Client: The target is a transcriptional regulator: MIVSTKGRYALKAVFELAMTDIDTPMSLNTISEKTDLSELYLEQIFSVLKKKGIVKSIRGVQGGYLLTRKPDEISAGEIIKALEGELSPSKCLIDEGYCDMLDRCPTYMIWDRIKKSIDEVIDNTTLQDMIDEYNKKNL

The starting minibinder is: GVEDLNMEEEDALVHRMYRAALAEIRRAGFEVSEQFLRFLRKVARSVLRGRSDRELEQGFEFVAEDGDAEVLRRMFNIALRVLRRLRAEQ

Consultant: Every structure here is predicted, and every binding outcome is inferred from those structures rather than measured.

Client: Does Q58F in the binder improve binding, or is it a liability?

Consultant: It's a predicted liability, so the starting design remains our baseline. Gln58, in the binder's third helix, lies against target Leu37, Ser38 and Tyr41 and hydrogen-bonds to the Ser38 backbone. Phenylalanine cannot make that bond, which may be why the variant has no reliable placement.

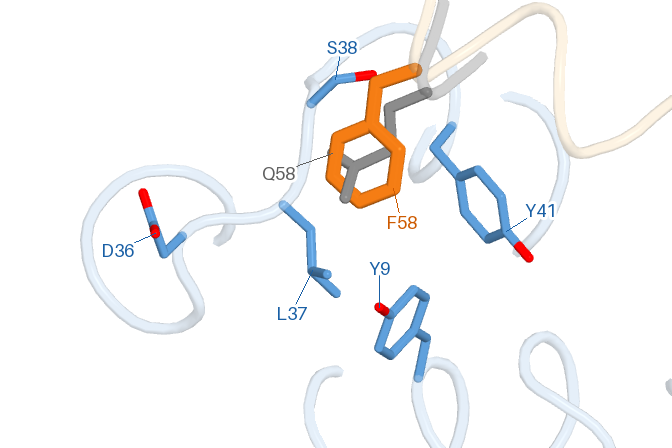
Q58F, with the old side chain gray, the new one orange, and target residues including Leu37, Ser38 and Tyr41 blue. The close-ups each come from a single predicted structure, whose polar contacts are dashed; a bond that most other predictions lack is treated as absent in the text.

Client: Does the F62T variant lose affinity for the target?

Consultant: Yes, a large loss is predicted. Binder Phe62, in helix 3, nestles among target Lys6, Tyr41, Gln44, Ile45 and Leu83, and its backbone hydrogen-bonds to Lys6. Threonine is probably too small to fill that space, and no dependable complex emerges.

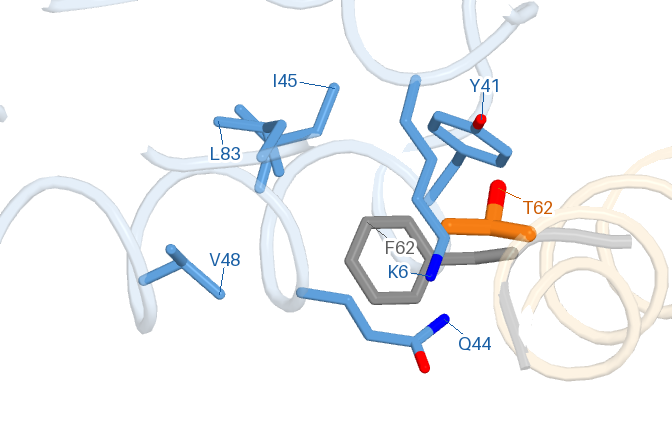
F62T laid onto the earlier design's pose, with target Lys6, Tyr41, Gln44, Ile45, Val48 and Leu83.

Client: Choose one label for V43D: beneficial, detrimental, or neutral.

Consultant: Detrimental, by a wide computed margin. Binder Val43, in helix 2, only grazes target Leu40, and with aspartate the docking becomes uncertain. So light a contact explains little, but a charge here may disturb the binder's own hydrophobic packing.

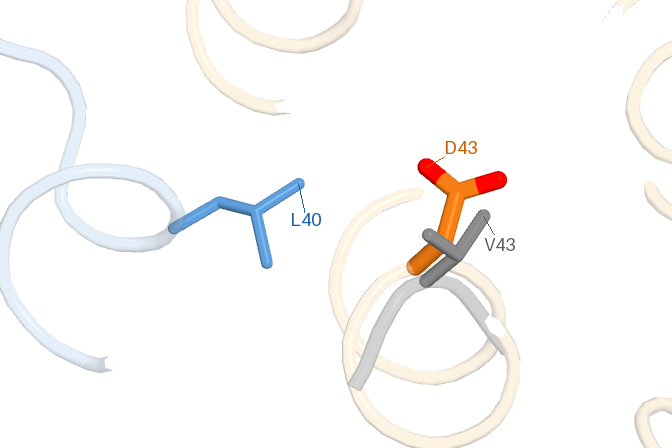
V43D beside target Leu40.

Client: Does V43Y help binding, or hurt it?

Consultant: It's expected to hurt, though less than aspartate. Valine's faint contact with target Leu40 again gives way to an uncertain arrangement. Since both a charge and a large ring fare worse, this binder position seems to suit something compact and nonpolar.

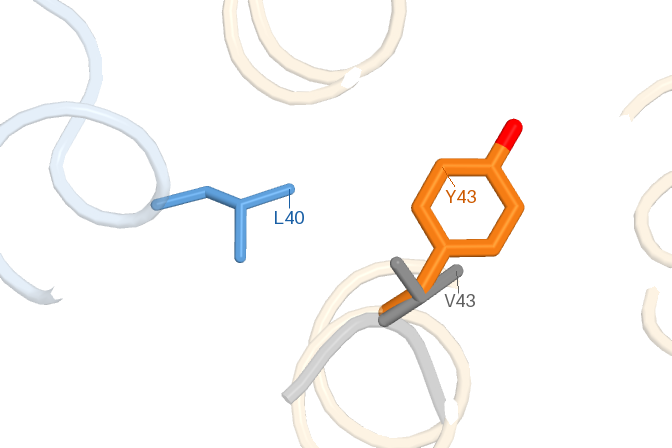
V43Y beside target Leu40.

Client: Does the K42M variant lose affinity?

Consultant: No, it gains predicted affinity and becomes the baseline. In binder helix 2, Lys42 rests against target Leu40 and Glu43, whereas Met42 lies against Glu43 and Gln44. A flexible, uncharged chain may fit better along the carbon portions of those polar side chains.

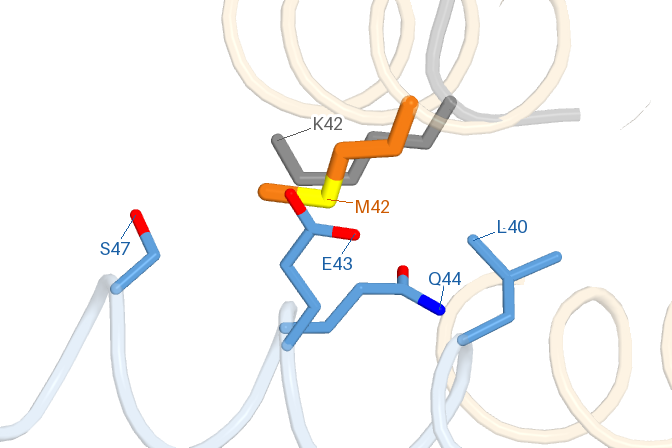
K42M with target Leu40, Glu43, Gln44 and Ser47.

Client: Is D66M beneficial, detrimental, or neutral?

Consultant: Detrimental in the prediction, so binder Asp66 stays. From helix 3 it forms a salt bridge with target Lys6, which methionine merely brushes. The backbone hydrogen bond from binder Phe62 to Lys6 also disappears, suggesting that the acid helps hold this lysine in position.

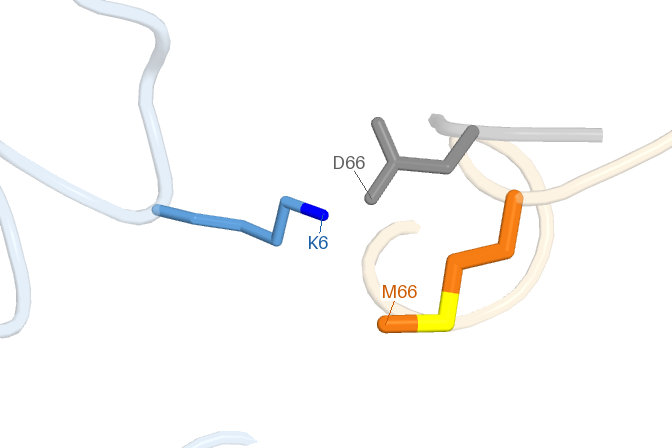
D66M beside target Lys6.

Client: Does R38E improve binding, or is it a liability?

Consultant: It improves modelled binding and joins K42M in the baseline. Arg38, in binder helix 2, puts a positive charge near target Lys51. Glu38 instead forms a salt bridge with that lysine and a hydrogen bond to target Ser47, so the gain probably comes from turning repulsion into attraction.

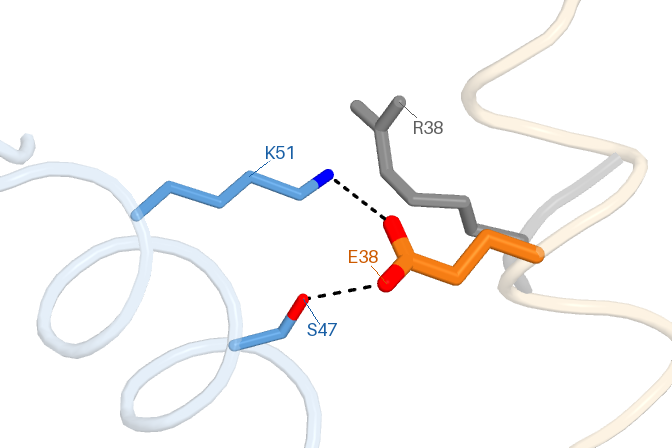
R38E with target Ser47 and Lys51.

Client: Does M42R cost the binder affinity?

Consultant: Yes, computed affinity falls, and Met42 stays. Arginine keeps the contact with target Glu43, trades Gln44 for Leu40 and hydrogen-bonds to Ser47, while binder Glu38 loses its own bond to that serine. This competition may outweigh the packing that binder Gln58 gains against target Leu37 and Tyr41.

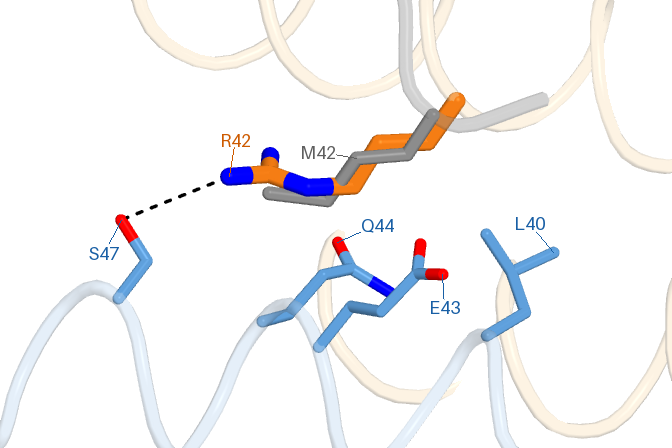
M42R with target Leu40, Glu43, Gln44 and Ser47.

Client: Which label fits F39V: beneficial, detrimental, or neutral?

Consultant: Detrimental, with a large predicted drop. Phe39, in binder helix 2, presses against target Leu40 and Gln44. The valine variant cannot be placed with confidence, plausibly because its short branches cannot cover the surface that the ring does.

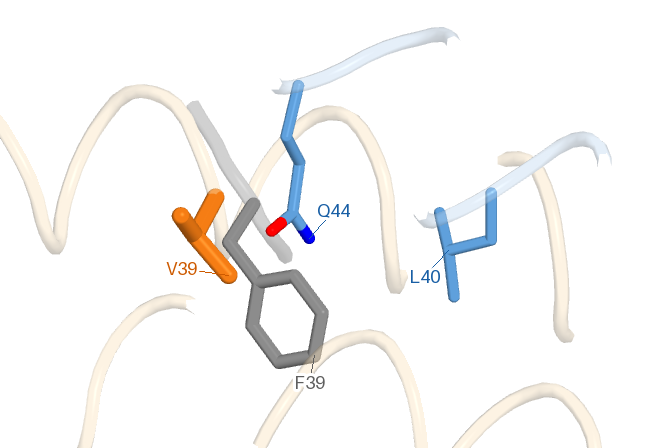
F39V with target Leu40 and Gln44.

Client: Is F39H an improvement or a liability?

Consultant: A severe liability, as modelled, so binder Phe39 stays. Histidine keeps a ring, yet no trustworthy arrangement replaces the packing against target Leu40 and Gln44. It is smaller and more polar, which suggests that this spot needs hydrophobic bulk.

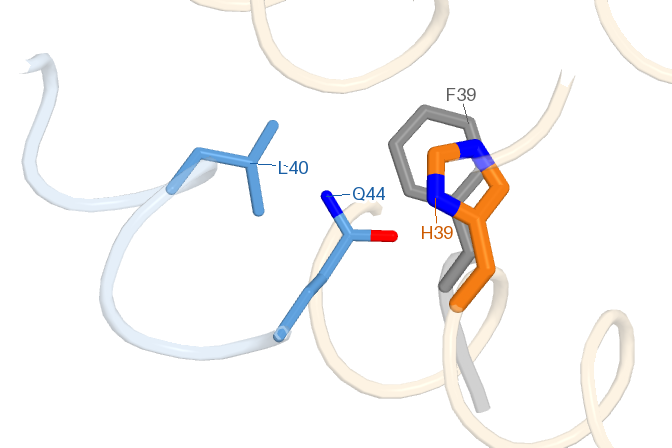
F39H with target Leu40 and Gln44.

Client: Does the E65D variant lose affinity?

Consultant: No, predicted affinity is about the same, and the baseline keeps Glu65. This residue in binder helix 3 hydrogen-bonds to target Ser4 and the Thr5 backbone and leans on Lys6. The shorter aspartate retains only the Lys6 contact, so those bonds appear to add little.

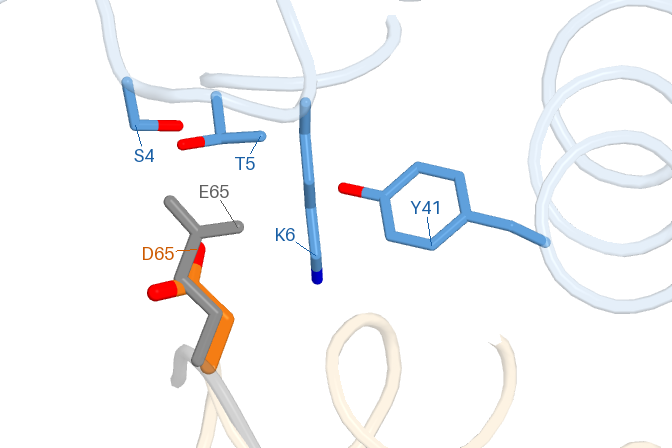
E65D with target Ser4, Thr5, Lys6 and Tyr41.

Client: Choose one label for E38K: beneficial, detrimental, or neutral.

Consultant: Detrimental, according to the prediction. Binder Glu38's hydrogen bond to target Ser47 and salt bridge with Lys51 are gone, and lysine finds no lasting partner. Like the original arginine, it brings a positive charge to a patch that apparently prefers a negative one.

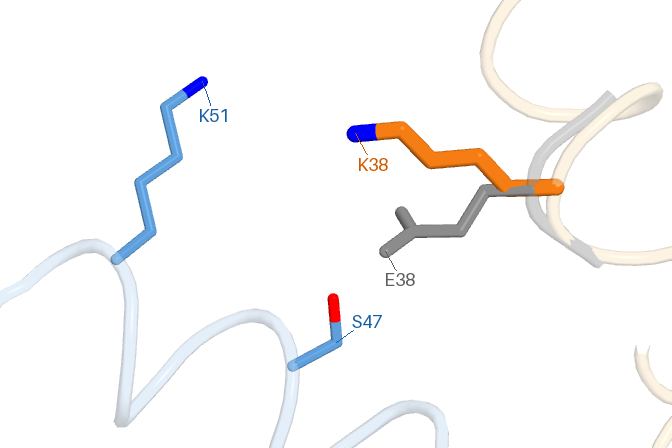
E38K with target Ser47 and Lys51.

Client: Does E61L improve binding, or is it a liability?

Consultant: Neither; it's predicted to be neutral and is not carried forward. At this position in binder helix 3, glutamate and leucine both just skim target Tyr41. The added hydrophobic surface seems to find little to cover.

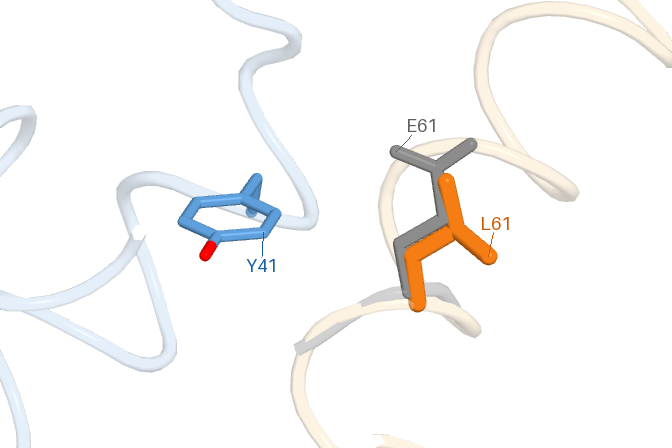
E61L beside target Tyr41.

Client: Does the M42T variant lose affinity?

Consultant: Yes, modelled affinity drops sharply. Binder Met42 reaches target Glu43 and Gln44, while threonine leaves the binding geometry unresolved. Lysine and arginine both retain contacts here, so length probably matters, and threonine's branching near the backbone may also suit the helix poorly.

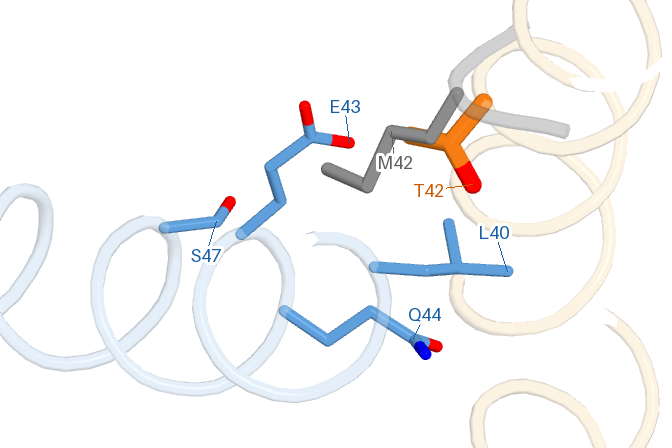
M42T with target Leu40, Glu43, Gln44 and Ser47.

Client: Would you call L56F beneficial, detrimental, or neutral?

Consultant: Detrimental, as computed. In binder helix 3, either side chain makes only glancing contact with target Leu40. Elsewhere, binder Met7 gains contact with target Gly60, and binder Glu65 loses its bond to target Ser4. E65D sheds that bond without a penalty, so the contacts don't readily explain this result.

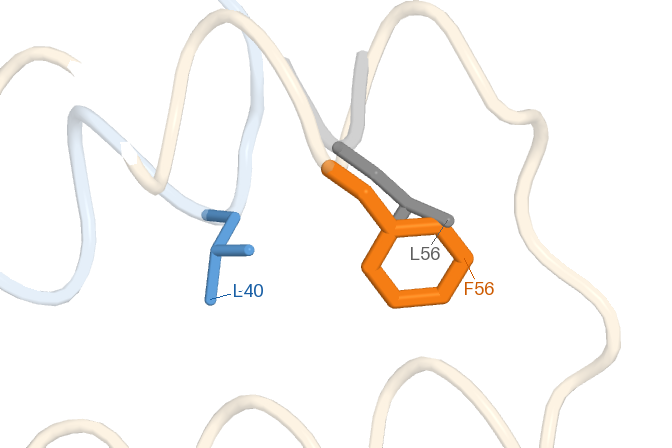
L56F beside target Leu40.

Client: Does E38P help binding, or hurt it?

Consultant: It's predicted to hurt badly, and binder Glu38 stays. Proline gives up the links to target Ser47 and Lys51 and makes no persistent contact. Lysine loses the same links at less cost, so the extra damage may come from proline distorting helix 2.

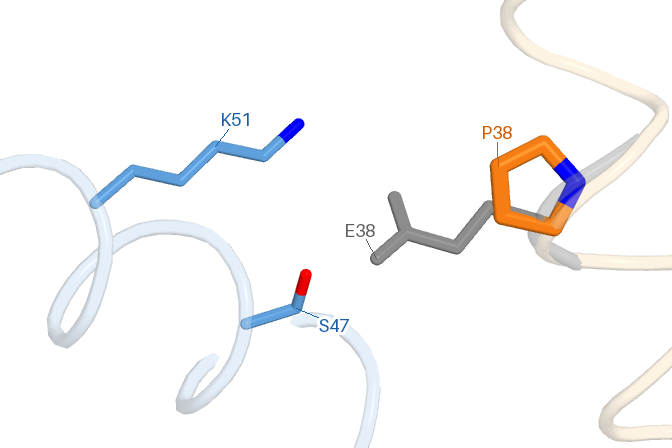
E38P with target Ser47 and Lys51.

Client: Does the E55D variant lose affinity?

Consultant: No, it gains predicted affinity, and the change enters the baseline. Glu55, in binder helix 3, simply rests against target Ser38. Asp55 hydrogen-bonds to that serine through both backbone and side chain, sits against Ser38 and Glu39, and bonds to the backbones of target Glu39 and Leu40.

Binder Arg51 also gains packing against target Glu39 and a salt bridge with Glu43, and binder Met7 meets target Gly60. The shorter acid seems to allow a closer fit, which would offset having its charge near Glu39.

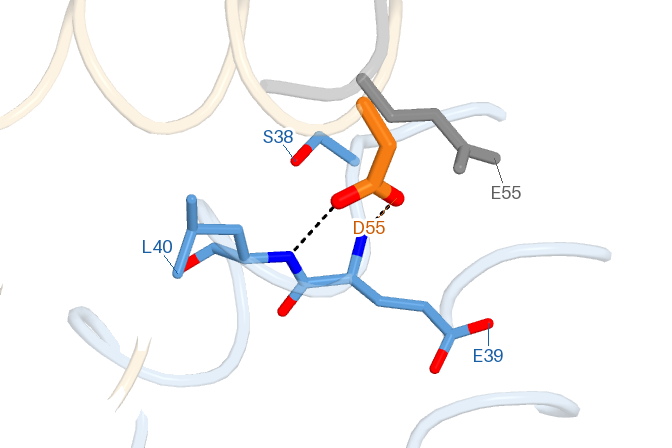
E55D with target Ser38, Glu39 and Leu40.

Client: Choose one label for L56M: beneficial, detrimental, or neutral.

Consultant: Neutral in the prediction, so binder Leu56 stays. Methionine settles against target Leu40, which leucine hardly reaches, but the fuller contact brings no clear benefit. Its flexibility may let it fit where the rigid phenylalanine fares worse.

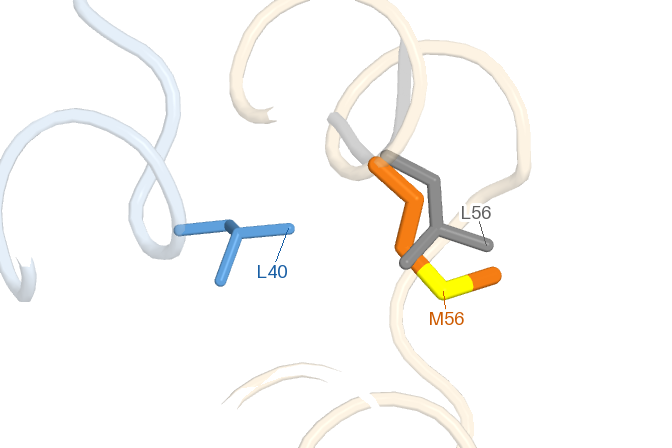
L56M beside target Leu40.

Client: Which design comes out best across the trials?

Consultant: The one carrying R38E+K42M+E55D. Its predicted binding is far better than the start's, and its interface is modelled with confidence.

Its sequence is: GVEDLNMEEEDALVHRMYRAALAEIRRAGFEVSEQFLEFLRMVARSVLRGRSDRDLEQGFEFVAEDGDAEVLRRMFNIALRVLRRLRAEQ

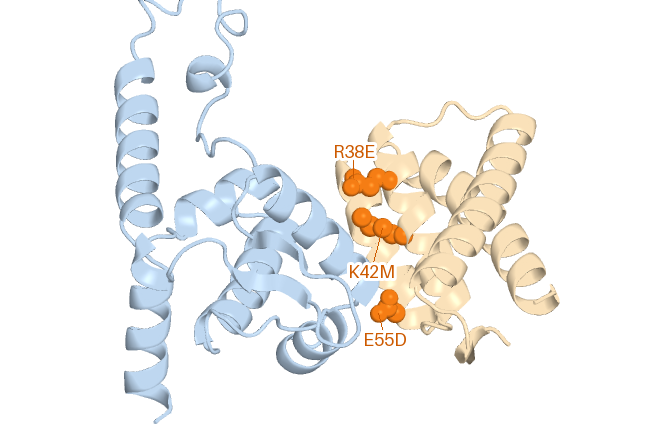
The whole final complex, with the target pale blue, the binder pale orange and the side chains of R38E+K42M+E55D as orange spheres.

Client: What does this target want from a binder?

Consultant: The predictions favor large hydrophobic rings at binder positions 39 and 62, with Phe39 against target Leu40 and Gln44, and Phe62 among Lys6, Tyr41, Gln44, Ile45 and Leu83. They also favor a long, uncharged Met42 and a compact, nonpolar Val43 in the binder.

Around that packing, they favor well-placed acids: binder Glu38 facing target Ser47 and Lys51, binder Asp66 facing target Lys6, and the short binder Asp55 bonding to the target stretch from Ser38 to Leu40. Polar Gln58 is preferred to phenylalanine beside target Ser38. Binder Arg51 bridges to target Glu39 and Glu43, and binder Asp11 to target Arg59, though no trial changes either one.

They argue against shrinking either ring, and against a positive charge or proline at binder position 38, threonine or a positive charge at 42, aspartate or tyrosine at 43, phenylalanine at 56, and losing the acid at 66. E61L, E65D and L56M are tolerated, but offer no predicted gain.